Interviewer: The target is putative SanC from Xenorhabdus.

Target sequence: MSKNPLQEITYEYPMVFTQLQKEKEPFEWFCSNHFLPSNVFKRLQAEFPHIGYRQSHREEGDGKYYSTWDLLAVDNGIPEPETWNNLTPAWKAMLKVILSDGYRHYFSTLMERDLSTSRLHVRFTIYHENCWLAPHCDRPDKILTQTLYFPTGNIEGGELLILGSSDPDDIKEAVAPSPNRSVILLPSSRSWHSVRKVVPGSQHARRALLLHYVISENL

Starting binder: MSRYINLSRSEALFFLGLLIAMLSDDEDSEDFIDELLESYRRGDVRIDYDKASPKVREILEAYFDV

Modelled complex:
């Protein structure tokens, strides 16, 4: 079959993601409050992976300060075998869509950013109580970052903070990690952001799917 | 007796994208995907589970209790 049916429906994909709100200040970013169809989201949320996470914690050392739990799903375009063996069929299917040329092409067109030479990295991340991420810009080789939230309930703290500078108090927007919300960041030297600490004693976790399209500069 | 799954417009777009991404190489699924696209264009998407190929059934079962 030489016909690409996805090209025939790519102009329709904005209807699925029409809730995307583009911001230009302090840098380019996007937000959708309803990224996936409700039934798809509910299935993925109920089946969000719960095993295999590794804690990452740094308080001073190499310029990064964070505390998170991470589960690697796709490394440089390649599915991580142990993770995929433990995923449900719904999550495997979702990650196959995310890995597809159609997903890449859709976002490349919508975001006006060439993703054709990039490779995909995907992680599941969890911020439990006291987890946080200090102000930073993503590395220059990350050219699009997408986060999709699957919280276990209402969370105090854990907002994505869109910053005007490296100053942690220079907050321009606070984005709650609400169910089925997605944020897309177009990294640059101005793309300062952080994650506010999830308050001590929180009964709920900030769970997210995190995607990076990364330029393969070693090619 | 056929089993049917009714899809909203957004569900239909998502599943069309999913089917195309996962099964574009699968000749047994070509006709099903084309029929689903035509149903989407008509504005009334109903999937006949019993006519779906085994690979399409697997994907449907990931999201629906059939």
């Amino acid at each position: 079959m030489s016909k690409n049916p996805l090209q025939e429906i790519t102009y329709e994909y904005p209807m699925v993601f029409t809730q995307l709100q583009k911001e230009k200040e302090p840098f380019e970013w996007f937000c959708s409050n309803h990224f996936l169809p409700s039934n798809v989201f509910k299935r993925l949320q109920a089946e969000f992976p719960h095993i295999g996470y590794r804690q990452s914690h740094r308080e001073e050392g190499d310029g990064k300060y964070y505390s998170t739990w991470d589960l690697l799903a796709v490394d440089n375009g390649i599915p991580e075998p142990e993770t995929w063996n433990n995923l449900t069929p719904a999550w495997k299917a979702m990650l196959k869509v995310i890995l597809s040329d159609g997903y890449r092409h859709y976002f490349s067109t919508l975001m006006e950013r060439d993703l054709s030479t990039s490779r995909l990295h995907v992680r599941f991340t969890i911020y439990h109580e006291n987890c946080w991420l200090a102000p930073h810009c993503d590395r220059p080789d990350k050219i699009l970052t997408q986060t999709l939230y699957f919280p276990t309930g209402n969370i105090e703290g854990g907002e994505l903070l869109i910053l005007g500078s490296s100053d942690p108090d220079d907050i321009k927007e606070a984005v709650a990690p609400s169910p089925n919300r997605s944020v897309i960041l177009l990294p640059s030297s101005r793309s300062w952001h952080s994650v506010r600490k999830v308050v001590p004693g929180s009964q709920h976790a900030r769970r997210a799917l995190l995607l990076h399209y990364v330029i393969s500069e070693n090619l | 007796m056929s089993r049917y799954i009714n899809l909203s417009r957004s569900e239909a777009l998502f599943f069309l994208g999913l089917l195309i991404a996962m099964l574009s190489d699968d000749e047994d699924s070509e006709d099903f995907i084309d029929e689903l696209l035509e149903s989407y264009r008509r504005g009334d998407v109903r999937i006949d589970y019993d006519k779906a190929s085994p690979k399409v059934r697997e994907i449907l079962e990931a999201y629906f209790d059939v």

All structures and binding effects here are computed predictions, not measurements.

The first mutant changes binder leucine 13 to glycine, where the leucine rests against the target's Glu12, Tyr13 and Val16. Is it predicted to be the better binder?

Designer: No, it is predicted to be comparable, so the starting design stays. Glycine only grazes target Tyr13 and Val16. Losing the whole side chain costs little, which suggests those contacts contribute little.

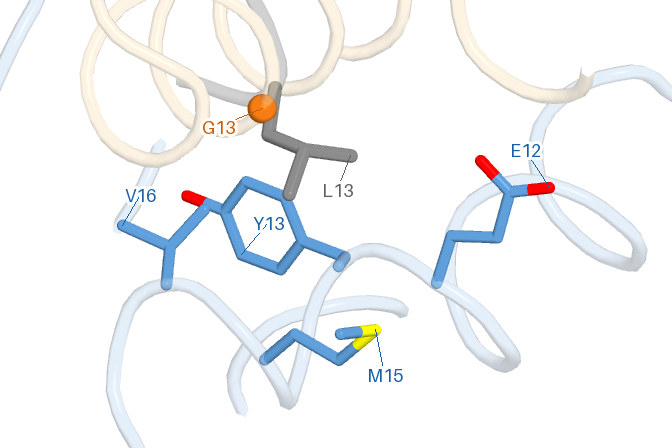
Binder leucine 13 to glycine, with the old residue gray, the new one orange, and target Glu12, Tyr13, Met15 and Val16 blue. Dashes in these pictures mark polar contacts in a single prediction; a bond that most other predictions lack is treated as absent in the text.

Interviewer: Next come binder alanine 21 to leucine, glutamate 30 to alanine and aspartate 65 to glutamate. The originals respectively touch target Val97, graze Met1 and form a salt bridge with Arg43. Is the association less stable?

Designer: Yes, it is predicted to be less stable, and the substitutions are dropped. No reliable pose emerges. Leucine may crowd the space beside target Val97, but its effect can't be separated from the others.

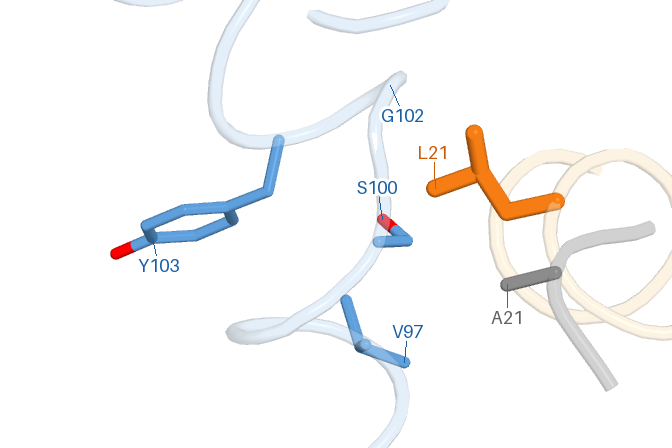
Binder alanine 21 to leucine, with target Val97, Ser100 and Tyr103.

Interviewer: Is binding lost with binder arginine 41 to lysine? The arginine makes a salt bridge to target Glu8.

Designer: No, predicted binding is preserved, and the starting design stays. Lysine keeps the positive charge, which may be enough, but the pose is too uncertain to say whether the bridge survives.

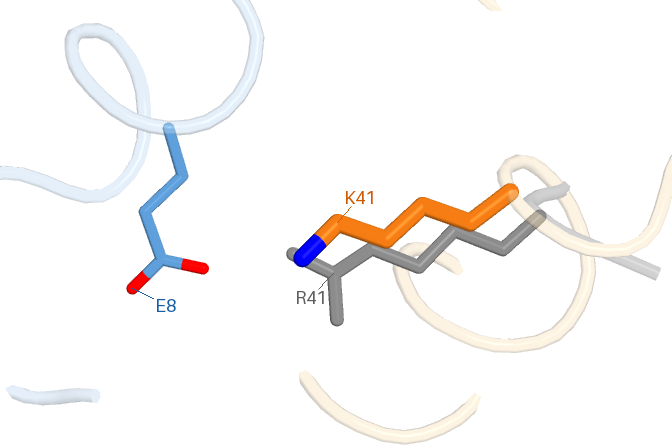
Binder arginine 41 to lysine, with target Glu8.

Interviewer: In the binder's third helix, alanine 62 to leucine replaces a residue touching target Pro89 and Ala90. Is this mutant predicted to bind better?

Designer: Yes, it is predicted to be far better and becomes the best design so far. The leucine lies against target Pro89, and its backbone hydrogen-bonds to target Arg43. Binder Phe64 now meets target Asn39, while binder Asp65 loses its salt bridge. The larger nonpolar side chain probably seats this end of the binder more snugly.

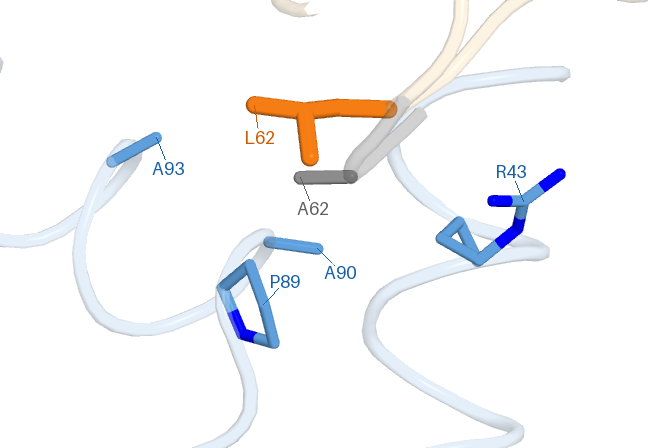
Binder alanine 62 to leucine, with target Arg43, Pro89, Ala90 and Ala93.

Interviewer: Now take binder asparagine 6 to aspartate, methionine 22 to glutamate and tyrosine 63 to phenylalanine. The asparagine has no lasting contact, and the methionine touches target Ala93 and Lys96. The tyrosine sits among target Val40, Arg43, Leu44, Ala90 and Ala93, hydrogen-bonding to the backbone of Ala90 and Met94. Does the complex become less stable?

Designer: No, computed stability is about the same, so none is kept. The glutamate forms a salt bridge with target Lys96, and phenylalanine keeps most of the ring's contacts without the hydrogen bonds. The ring may matter more than the hydroxyl, though the substitutions could offset one another.

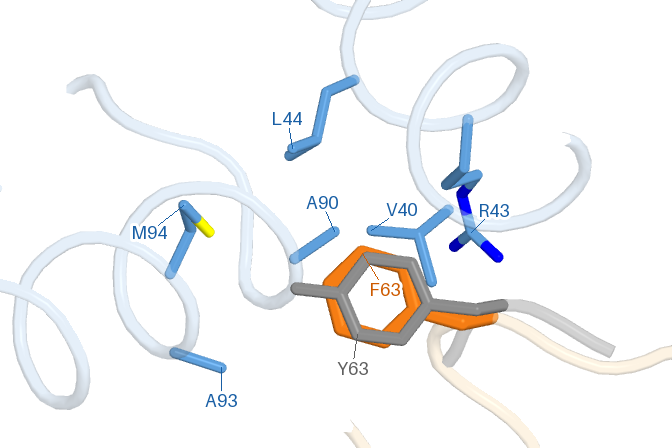
Binder tyrosine 63 to phenylalanine, with target Val40, Arg43, Leu44 and Ala90.

Interviewer: Is binding lost with binder leucine 13 to valine, glycine 17 to alanine and leucine 62 to arginine? In order, the originals touch target Val16, graze Val97, and meet Arg43 and Pro89.

Designer: Yes, predicted binding declines sharply, and the mutant is set aside. The binder shifts, and its Phe14 leaves target Phe17 and Pro37. Arginine keeps the backbone hydrogen bond but not the contact with target Pro89. A positive charge beside target Arg43 may be unfavorable, although either first-helix change could also contribute.

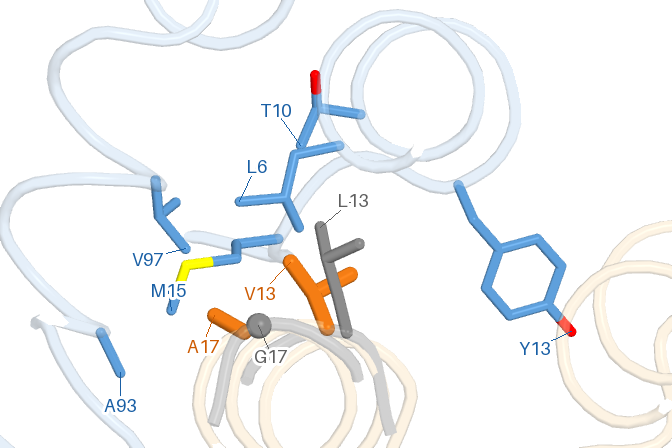
Binder leucine 13 to valine and glycine 17 to alanine, with the old binder overlaid on the new pose near target Leu6, Met15, Ala93 and Val97.

Interviewer: Binder glycine 17 to alanine and leucine 62 to arginine now come with methionine 22 to glutamate. The glycine grazes target Val97, the leucine meets Arg43 and Pro89, and the methionine meets Ala93 and Lys96. Is this predicted to be better?

Designer: No, it is predicted to be far worse and is dropped. In a shifted pose, the alanine meets target Ala93, the glutamate Pro89 and the arginine Arg43. Since the glutamate is tolerated in an earlier combination, suspicion falls on the other two substitutions.

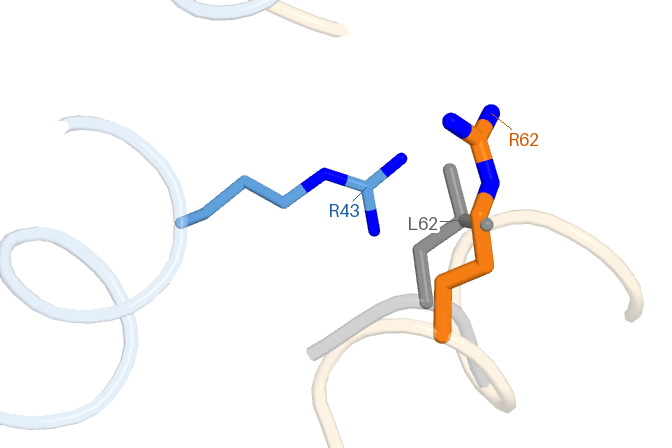
Binder leucine 62 to arginine beside target Arg43, with the old binder overlaid on the new pose.

Interviewer: Do binder arginine 41 to valine and phenylalanine 64 to histidine make the association less stable? The arginine now pairs with target Glu12, and the phenylalanine leans on target Asn39.

Designer: Yes, the modelled association is less stable, so neither stays. Valine makes no lasting contact, and the pose moves. Histidine hydrogen-bonds to target Asn39 while binder Glu11 stops doing so, and binder Asp65 regains its bridge to target Arg43. The new polar contacts apparently don't repay the lost ones.

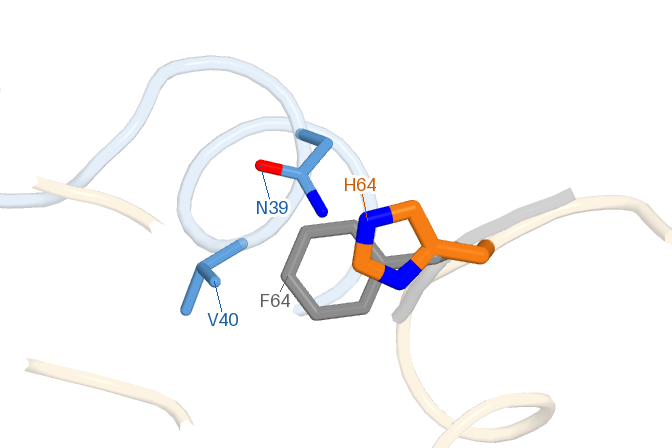
Binder phenylalanine 64 to histidine, with target Asn39 and Val40.

Interviewer: Consider binder glutamate 11 to threonine, arginine 41 to methionine and leucine 62 to tryptophan. The glutamate contacts target Pro37 and Asn39, the arginine Glu12, and the leucine Arg43 and Pro89. Is binding lost?

Designer: Yes, it is expected to decline greatly, and all three are dropped. Without a dependable pose, contacts can't explain it. Tryptophan may be too bulky, and the other changes may remove polar interactions.

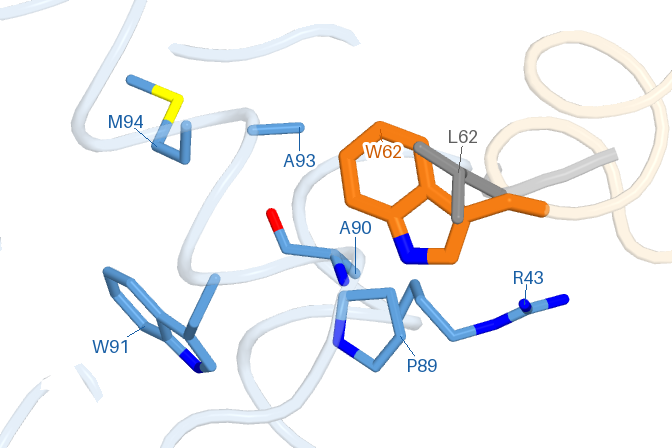
Binder leucine 62 to tryptophan, overlaid on the earlier pose near target Arg43, Pro89 and Ala90.

Interviewer: Then there are binder leucine 18 to phenylalanine, isoleucine 20 to tryptophan and leucine 62 to glutamate. The first original touches target Ala93 and Val97, the second Leu6 and Ile9, and the third Arg43 and Pro89. Is this the better binder in the predictions?

Designer: No, it is predicted to be far worse and isn't kept. The binder repositions, with phenylalanine against target Val40, Ala90, Ala93 and Met94, and tryptophan along target Lys3 to Pro5. Glutamate bridges to target Arg43 but lacks the Pro89 contact. The big rings may displace the first helix, and a new salt bridge evidently doesn't rescue the combination.

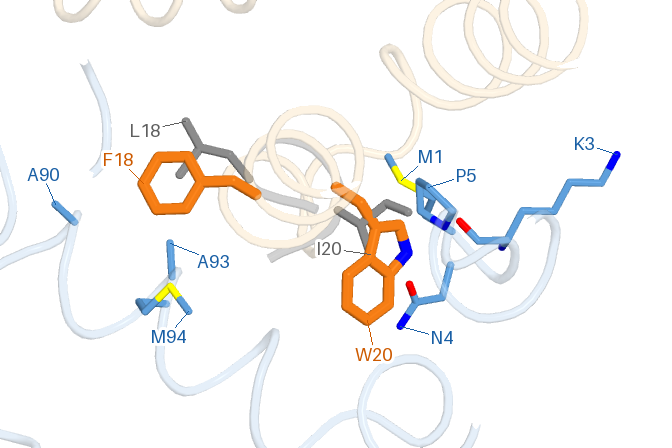
Binder isoleucine 20 to tryptophan and leucine 18 to phenylalanine, with the old binder overlaid on the new pose near target Lys3, Pro5, Ala93 and Met94.

Interviewer: Do binder phenylalanine 14 to valine and glutamate 30 to valine destabilize the association? The ring nestles among target Phe17, Pro37, Val40 and Met94, while the glutamate has no regular partner.

Designer: Yes, the computed association is much less stable, so both are discarded. The pose is uncertain, but valine probably can't fill the hydrophobic space the ring occupies.

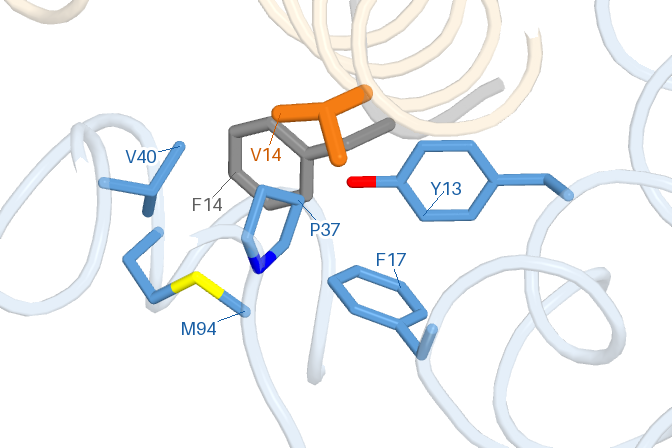
Binder phenylalanine 14 to valine, with target Phe17, Pro37, Val40 and Met94.

Interviewer: Is binding lost with binder isoleucine 20 to valine, tyrosine 40 to glutamate and aspartate 65 to glutamate? Only the isoleucine currently holds onto the target, at Leu6 and Ile9.

Designer: Yes, predicted binding falls steeply, and none is kept. No trustworthy pose shows why. Valine offers less nonpolar surface, and swapping a ring for a charge might disturb the binder's own packing.

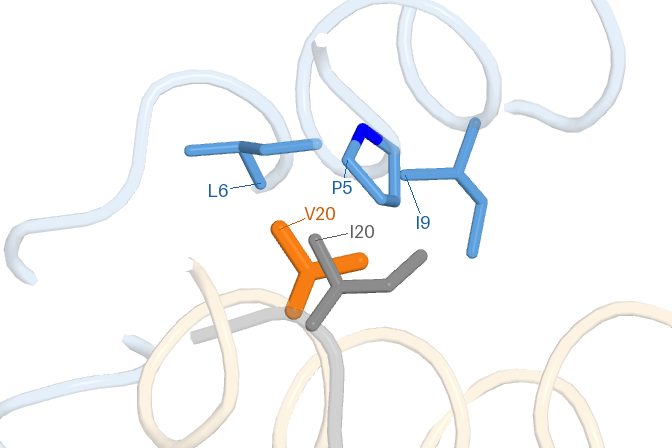
Binder isoleucine 20 to valine, overlaid on the earlier pose near target Pro5, Leu6 and Ile9.

Interviewer: What about binder glycine 17 to serine with glutamate 30 to lysine? The glycine just brushes target Val97, and the glutamate has no lasting contact. Is this predicted to bind better?

Designer: Yes, it is predicted to be better, and both join binder Leu62 in the best design so far. Serine settles against target Val97, lysine finds no consistent partner, and binder Phe64 leaves target Asn39. Serine may fill a small gap, but the charge reversal could also matter. Both mutants with alanine here fare badly, though they also carry binder Arg62.

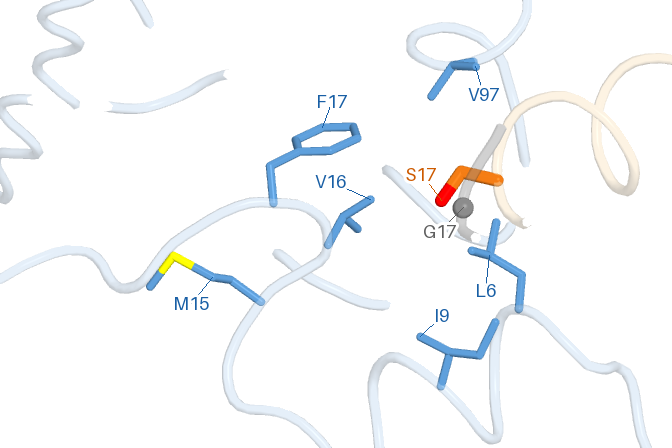
Binder glycine 17 to serine, with target Met15, Val16, Phe17 and Val97.

Interviewer: Does binder glutamate 61 to proline make the association less stable? The glutamate hardly reaches target Arg43.

Designer: Yes, it is predicted to be less stable, so glutamate stays. The mutant has a backbone hydrogen bond from this position to target Arg43, so the contacts don't explain the loss. Proline lacks an amide hydrogen and may strain the third helix.

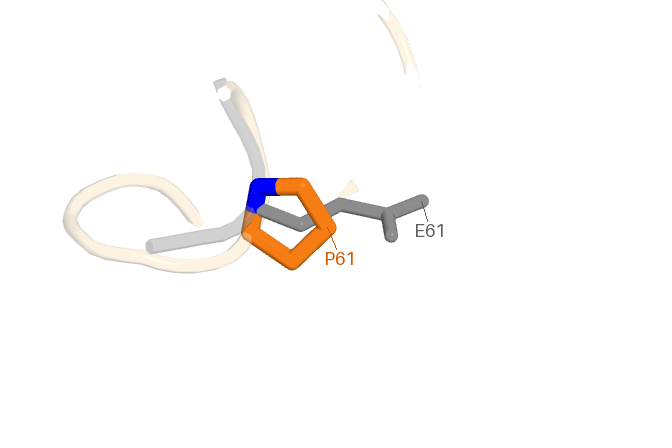
Binder glutamate 61 to proline, with no target residue near enough to draw.

Interviewer: Is binding lost with binder glutamate 11 to aspartate? The glutamate lies on target Pro37 and hydrogen-bonds to Asn39.

Designer: Yes, modelled binding declines, and glutamate stays here too. Aspartate only skims both residues. It has the same charge but is one methylene shorter, so reach seems to be what counts.

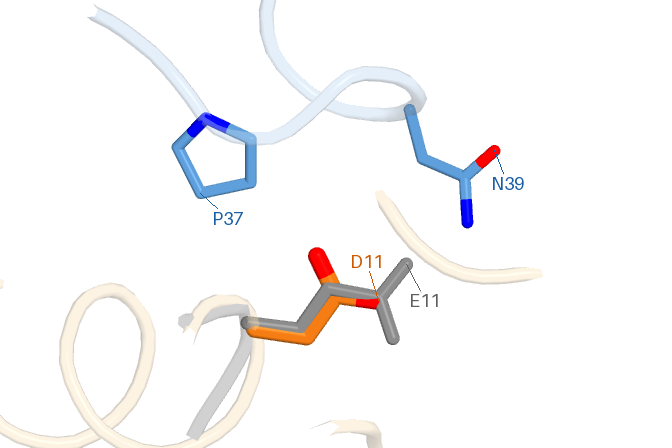
Binder glutamate 11 to aspartate, with target Pro37 and Asn39.

Interviewer: Take binder leucine 13 to glycine, methionine 22 to aspartate and tyrosine 63 to phenylalanine. The leucine grazes target Met15 and Val16, and the methionine touches Ala93 and Lys96. The tyrosine meets target Val40, Arg43, Leu44 and Ala90 and bonds to the backbone of Ala90 and Met94. Is this predicted to be better?

Designer: No, it is predicted to be comparable and isn't adopted. Glycine brushes target Pro14, aspartate pairs with target Lys96, and phenylalanine keeps the ring contacts but no hydrogen bonds. Each change may be mild, or gains and losses may cancel.

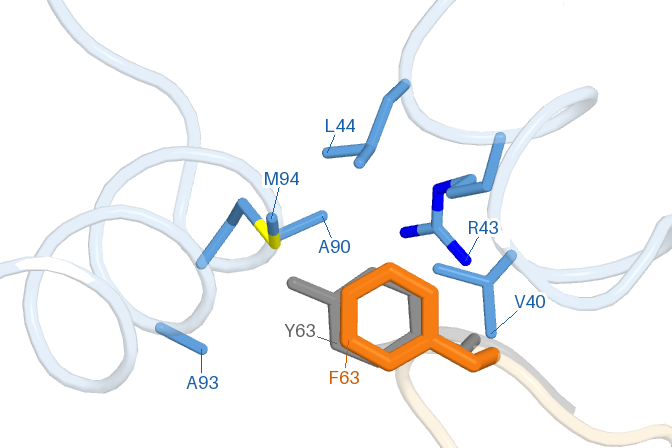
Binder tyrosine 63 to phenylalanine, with target Val40, Arg43, Leu44 and Met94.

Interviewer: Does binder arginine 9 to methionine destabilize the complex? The arginine has no persistent target contact at this stage.

Designer: No, predicted stability is about the same, and arginine stays. Methionine has no persistent contact either, which probably explains the tolerance, although binder Phe14 loses touch with target Pro37.

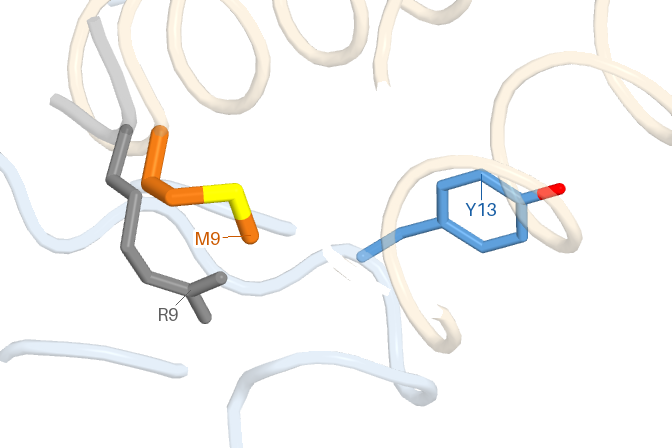
Binder arginine 9 to methionine, with target Tyr13.

Interviewer: Binder leucine 13 to glycine and tyrosine 63 to phenylalanine now come with alanine 52 to leucine. The old leucine grazes target Met15 and Val16, the tyrosine sits between target Val40 and Ala90 with its hydrogen bonds, and the alanine, in a loop, has no lasting contact. Is binding lost?

Designer: No, predicted binding is gained, making this the best design so far. Phenylalanine keeps the ring contacts, glycine skims target Pro14 and Met15, and binder Tyr40 now rests on target Pro14. Binder Leu52 has no regular target partner, so any effect of it is probably indirect. Unlike the similar mutant with aspartate, this one also keeps binder Met22, so the leucine can't take sole credit.

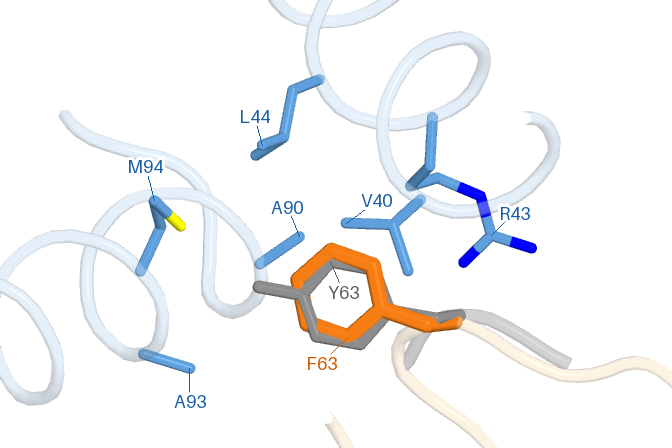
Binder tyrosine 63 to phenylalanine, with target Val40, Leu44, Ala90 and Ala93.

Interviewer: Which design is best overall?

Designer: That one, which is predicted to bind far better than the start, with a confidently modelled interface. It carries leucine 13 to glycine, glycine 17 to serine, glutamate 30 to lysine, alanine 52 to leucine, alanine 62 to leucine and tyrosine 63 to phenylalanine.

Final binder: MSRYINLSRSEAGFFLSLLIAMLSDDEDSKDFIDELLESYRRGDVRIDYDKLSPKVREILELFFDV

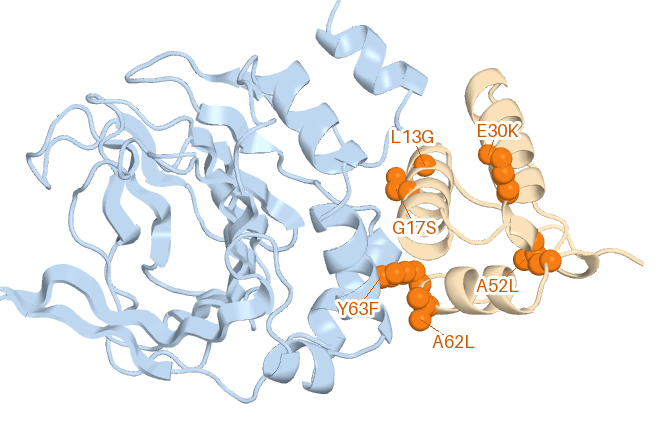
The final complex, with the target pale blue, the binder pale orange and side chains that differ from the start as orange spheres.

Interviewer: What does this target want from a binder?

Designer: The predictions favor a mostly nonpolar face with well-matched side-chain sizes. On the binder's first helix, aromatic Phe14 covers target Pro37, Val40 and Met94, while binder Leu18, Ala21 and Met22 line target Ala93, Lys96 and Val97. Binder Glu11 has the length to reach target Asn39, and the small binder Ser17 ends up against target Tyr13. Binder Leu16, Ile20, Leu37 and Tyr40 gather around target Pro14.

At the binder's far end, Leu62 against target Pro89 gives the clearest predicted gain. Binder position 63 suits an aromatic ring among target Val40, Arg43, Leu44 and Ala90, with the hydroxyl apparently optional. Binder Phe64 adds packing on target Asn39 and Val40, and binder Asp65 pairs with target Arg43. Binder positions 9 and 13 look more forgiving.

The predictions argue against shortening binder Glu11 or putting proline at 61. Less certainly, because these come only in combinations, they also disfavor shrinking binder Phe14, adding bulk at 18, 20 or 21, and placing a charged residue or tryptophan at 62.